# A Minibinder Along a Target's Strand Edge

A tryptophan on an exposed β-strand marked our site on the target, a nuclear transport factor 2 family protein from Sphingomonas. Every structure and binding effect here was computed, with nothing measured at the bench.

The target: MDWRATFGLGCCMSNRARQWLLVLSVLSLSACSTPDTTQAAQMVGRFHAAYNGGRIDLLAGMTSPAFRAAGGPGAFERMMDKVRAKLGKVRSAKQVNWRVNVGTGGATTLLQDDTVFERGKARESFVFVEDHGHPALNAYNINSPDLL

The starting minibinder, 85 residues long: SDDYVEILMGSYDDDGNLSVVITDTDGREYRFVFVFDGDTVDVTAEYDGKIVKLHLDVSREEVVNNFPLLLRIMAELLYKLDALQ

That tryptophan was the target's Trp98. The binder's first strand paired with the target's backbone from Val96 to Val102, while its second helix also leaned on Trp98. Each step mutated the baseline, meaning the best design so far. Mutated residues always belonged to the binder, and the partners they touched to the target.

## The paired strand and the second helix

We began with I7Y, where the binder's Ile7 rested against the target's Arg99. Carrying I7Y, the binder was predicted to attach more firmly, and this became the baseline. The tyrosine kept Arg99 and also reached Asn101, and bridging the two may have helped. The pose shifted too, giving the binder's Asp3 a salt bridge to Arg18.

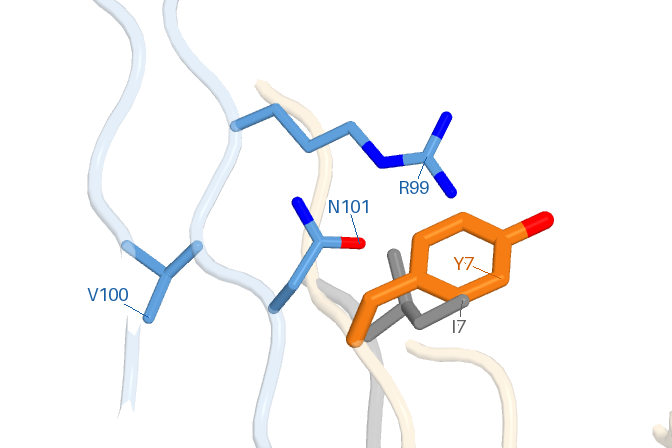
I7Y beside the target's Arg99, Val100 and Asn101, with the old side chain gray, the new one orange and target residues blue. Each close-up shows one of several predicted models, with close polar atoms joined by dashes; the text goes by what most predictions agree on, which may be fewer bonds.

Next came Y79R, at a second-helix tyrosine that lay against Trp20. The computed effect on binding was detrimental. Arginine met Leu21 instead, the binder moved, and the Asp3 salt bridge disappeared. An aromatic ring probably suited this nonpolar patch better than a charge.

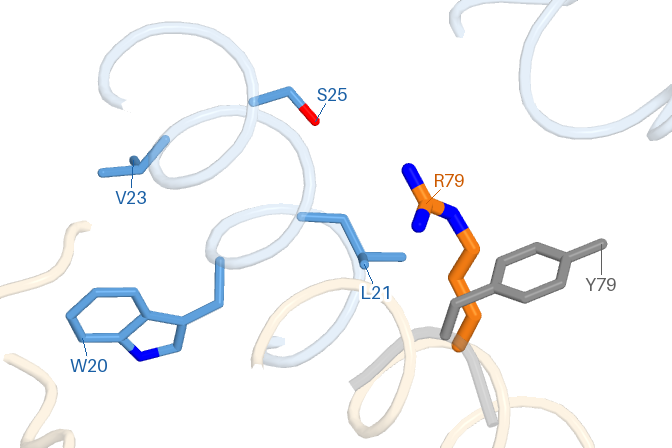
Y79R with the target's Trp20, Leu21, Val23 and Ser25.

On the same helix we looked at L70I with A75Q, where Leu70 touched Trp98 and Ala75 touched Leu27. The prediction was sharply reduced binding. Ile70 had no stable partner, while Gln75, in an altered pose, met Leu21 and Leu24 and hydrogen-bonded to Ser25. Lost packing on Trp98 may have outweighed those gains, although either mutation could have been responsible.

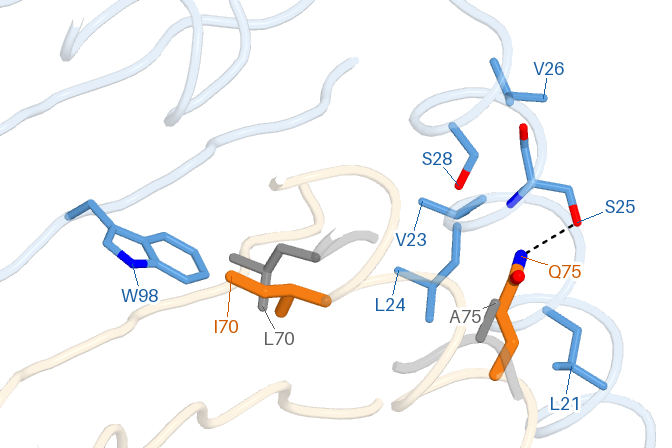
L70I and A75Q with target residues including Leu21, Leu24, Ser25 and Trp98.

Then came L18A with F67I. Leu18, on the second strand, grazed Trp98; Phe67, on the second helix, sat against Asp36, Thr37 and Trp98, its backbone bonded to Thr38. In the model, this variant seemed to bind far less strongly than the baseline. Ala18 lost touch, and Ile67 only brushed Asp36 and Thr37. The smaller side chains likely left space unfilled around Trp98.

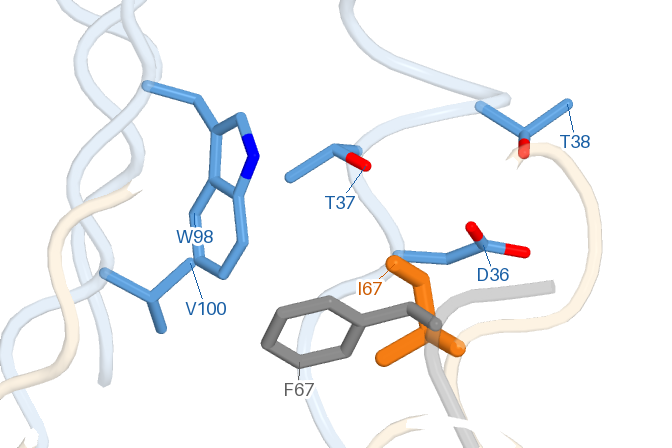
F67I with the target's Asp36, Thr37, Thr38, Trp98 and Val100.

The next step combined E6P and L78P. Glu6 paired through its backbone with Val102, and Leu78, in the second helix, touched Leu22. With both prolines, the binder was expected to hold far less firmly. The pose changed: Pro6 kept a backbone bond to Val102 and met Val26, while Pro78 met Trp20. Proline lacks an amide hydrogen, so it may have strained the strand, the helix or both.

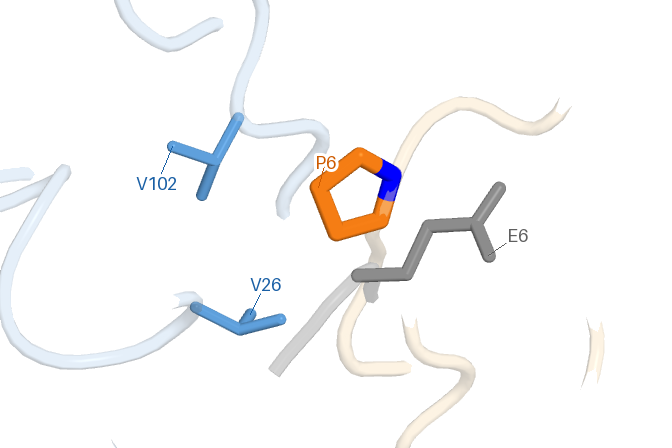
E6P beside the target's Val26 and Val102.

G10W and Y12S came together on the first strand. Gly10 paired with the backbone of Trp98, and Tyr12 paired with Val96 while covering it and Gln95. The predicted effect was severely detrimental. The variant could not be placed reliably, so there were no new contacts to interpret. Crowding at position 10 and loss of the ring at 12 were both plausible causes.

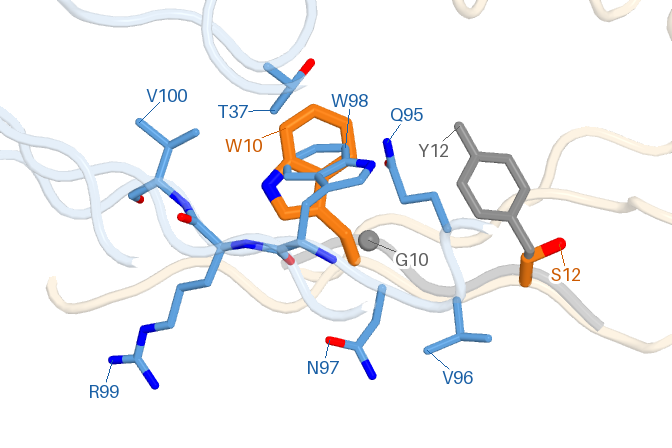
G10W and Y12S laid onto the earlier design's pose, beside the target's Thr37 and Gln95 through Val100.

## Around the target's Arg99, Asn101 and Trp20

We then looked at V5N with M9D. Val5 contacted Ser25 and Val26, and Met9 lay along Arg99. The prediction was enhanced binding, and both mutations joined I7Y in the baseline. Asn5 hydrogen-bonded to Asn101, and Asp9 formed a salt bridge with Arg99. The binder also resettled, losing its Asp3 salt bridge while its Tyr4 paired with Thr104. Polar partners probably suited this face of the target strand, though neither mutation was tested alone.

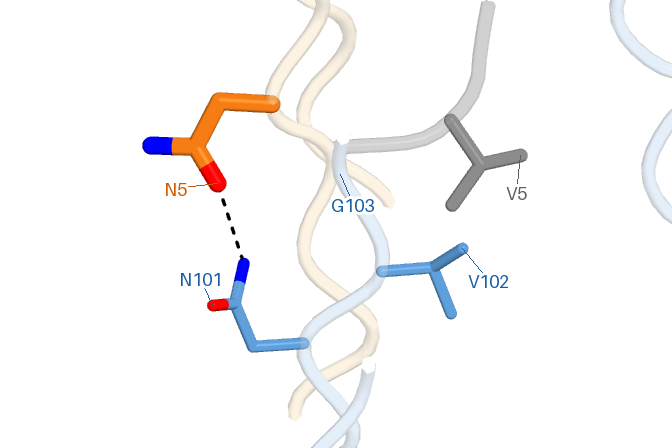
V5N, with the old binder laid onto the new pose, beside the target's Asn101, Val102 and Gly103.

Y7T and D82K followed. Tyr7 spanned Arg99 and Asn101, while Asp82, late in the second helix, bonded to Ser14 and touched Ala17. This variant appeared in the model to bind about as strongly as the baseline, which stayed in place. In a shifted pose, Thr7 kept Arg99 and hydrogen-bonded to Asn101, while Lys82 found no lasting partner. That suggested the aspartate's contacts were dispensable.

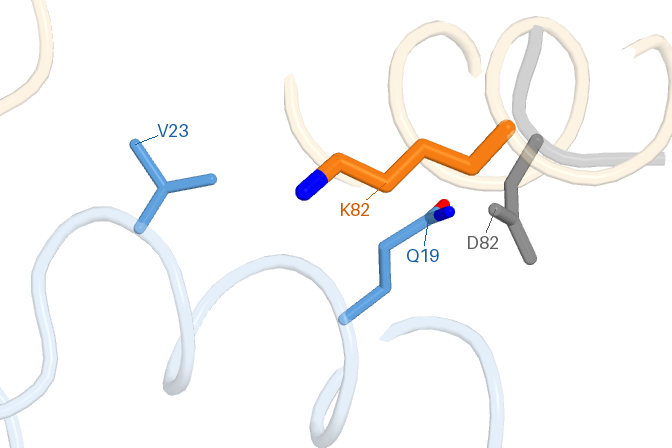
D82K, with the old binder laid onto the new pose, near the target's Gln19 and Val23.

Next were N65L and L78P. Asn65, in the first helix, skimmed Thr38, and Leu78 now rested on Trp20. Carrying this pair, the binder was predicted to attach much less firmly. Neither new residue held a contact, the pose moved, and the binder's Phe67 lost its backbone bond to Thr38. Proline in a helix was again a suspect, though again it had company.

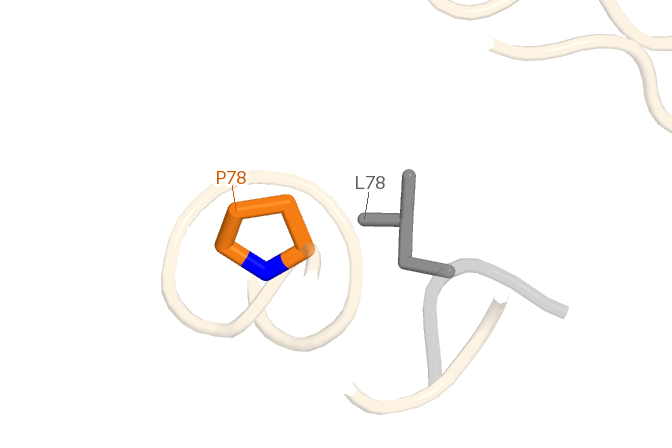
L78P, with the old binder laid onto the new pose and no target residue close enough to draw.

Another step paired E6I with D82A. Glu6 touched Trp20 alongside its backbone bonds to Asn101 and Val102, and Asp82 still held Ser14 and Ala17. The modelled effect on binding was favorable, and both were carried forward. As the pose adjusted, Ile6 kept those backbone bonds and nestled against Val23 and Val26, while Ala82 met Trp20. Trading acids for nonpolar side chains likely suited this greasy target helix, though the credit could not be divided.

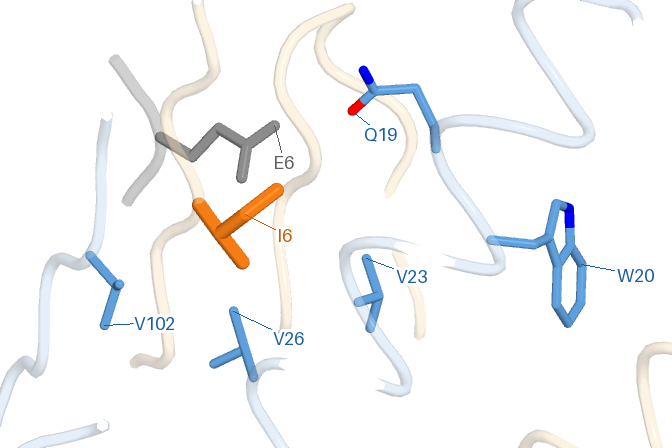
E6I with the target's Gln19, Trp20, Val23, Val26 and Val102.

## The strand's ends and the surroundings of Trp98

We looked next at Y4W with Y7T. Tyr4 lay among Leu22, Cys32 and Val102 through Thr104, and Tyr7 still spanned Arg99 and Asn101. The prediction was essentially unchanged binding, so neither was kept. Trp4 exchanged Cys32 for Val26, and Thr7 bonded to Asn101 as the binder's Asn5 and Ile6 lost their bonds to it. These trades may simply have balanced.

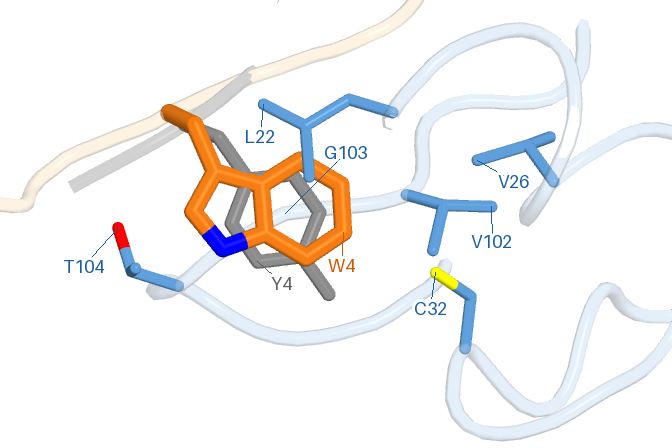
Y4W among the target's Leu22, Val26, Cys32 and Val102 through Thr104.

Then came Y12E with D24R. Tyr12 covered Gln95, Val96 and Trp98, and Asp24, on the second strand, touched Gln19. By the calculation, this variant seemed to bind far less strongly than the baseline. Glu12 only grazed Lys94 and Val96, losing its backbone pairing, and Arg24 scarcely reached Gln19 and Leu22. Removing the ring may have loosened that end of the strand, although Arg24 could have contributed.

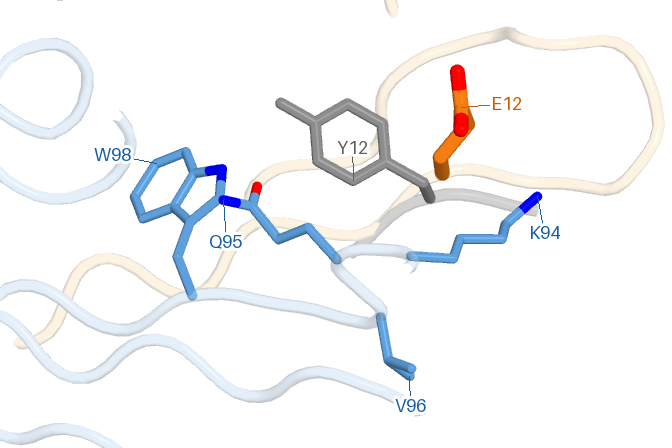
Y12E beside the target's Lys94, Gln95, Val96 and Trp98.

G10I arrived with Q85F. Gly10 paired with Trp98, while Gln85, at the binder's tail, bonded to Arg16 and touched Trp20. With these mutations, the binder was expected to attach far less firmly. Ile10 kept the pairing and pressed on Trp98, but the binder's Leu8 lost its packing there, as did Asp9 on Arg99. Phe85 merely brushed Asn15. Bulk at position 10 may have displaced its neighbors, and the lost tail contacts may also have mattered.

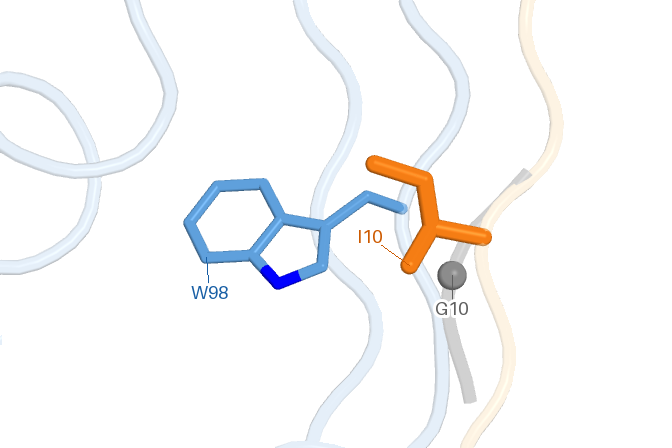
G10I beside the target's Trp98.

Y4F and L8I followed. Tyr4 occupied its niche by Leu22, Cys32 and Thr104, and Leu8 touched Trp98 while pairing with Val100. The computed effect was about neutral, and the baseline stood. Both replacements kept the same packing partners, though position 4 lost a backbone hydrogen bond to Thr104. Similar nonpolar shapes apparently served equally well.

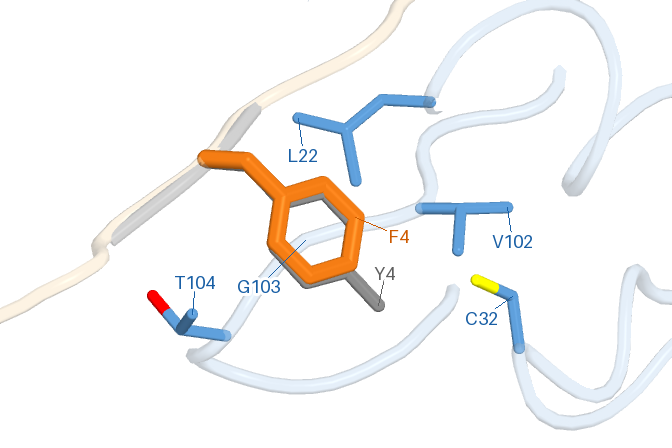
Y4F among the target's Leu22, Cys32 and Val102 through Thr104.

We also looked at Y7T with S11T, where Tyr7 lay over Arg99 and Asn101, and Ser11 lightly touched Val96 and Asn97. The prediction was no real change in binding, and neither was adopted. Thr7 again kept Arg99 and bonded to Asn101. The binder's Thr11, Asp9 and Gly10 gained hydrogen bonds to Asn97, while Ile6 lost its bond to Asn101. The new bonds perhaps did little more than replace bonds to water.

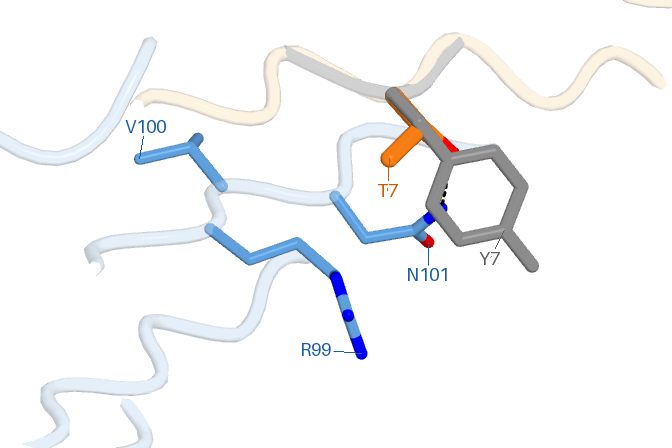
Y7T beside the target's Arg99, Val100 and Asn101.

F67I then appeared alone. Phe67 by now contacted Pro35, Asp36, Thr37, Trp98 and Val100, with its backbone bonded to Thr38. The modelled variant seemed to bind less strongly than the baseline. Ile67 retained only Asp36, suggesting that a branched side chain could not replace the broad ring spanning these parts of the target.

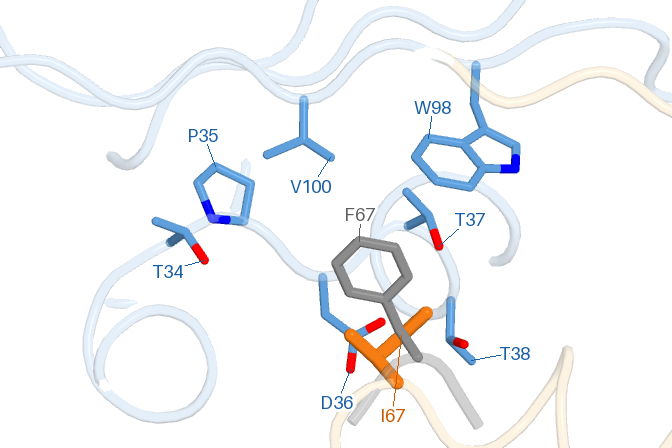
F67I with the target's Thr34 through Thr38, Trp98 and Val100.

## The whole interface

The best design carried V5N, E6I, I7Y, M9D and D82A. Its predicted binding was far better than that of the start, and its interface was modelled with confidence.

Its sequence: SDDYNIYLDGSYDDDGNLSVVITDTDGREYRFVFVFDGDTVDVTAEYDGKIVKLHLDVSREEVVNNFPLLLRIMAELLYKLAALQ

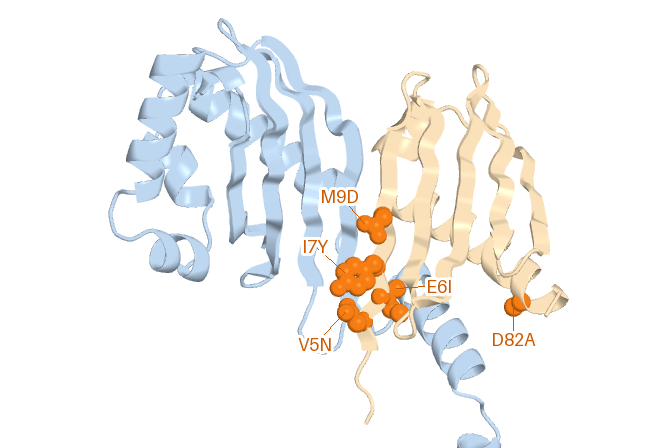
The whole final complex, with the target pale blue, the binder pale orange and side chains that differ from the start as orange spheres.

So what did this target want? The predictions favored a binder strand, positions 4 through 12, paired with the target's backbone from Val96 to Thr104. On one face they favored partners for the target's Arg99 and Asn101: asparagine at 5, tyrosine or threonine at 7, and aspartate at 9. On the other they favored an aromatic ring at 4, isoleucine at 6, leucine or isoleucine at 8, glycine at 10 and tyrosine at 12.

In the binder's second helix, they favored Phe67 and Leu70 against the target's Trp98, with the most direct evidence for Phe67, and nonpolar residues such as Leu78 and Ala82 against its Trp20. They disfavored isoleucine at 67 and arginine at 79. From paired mutations, and so less certainly, they also argued against bulk at 10, losing the ring at 12, and proline in the pairing strand or the helix.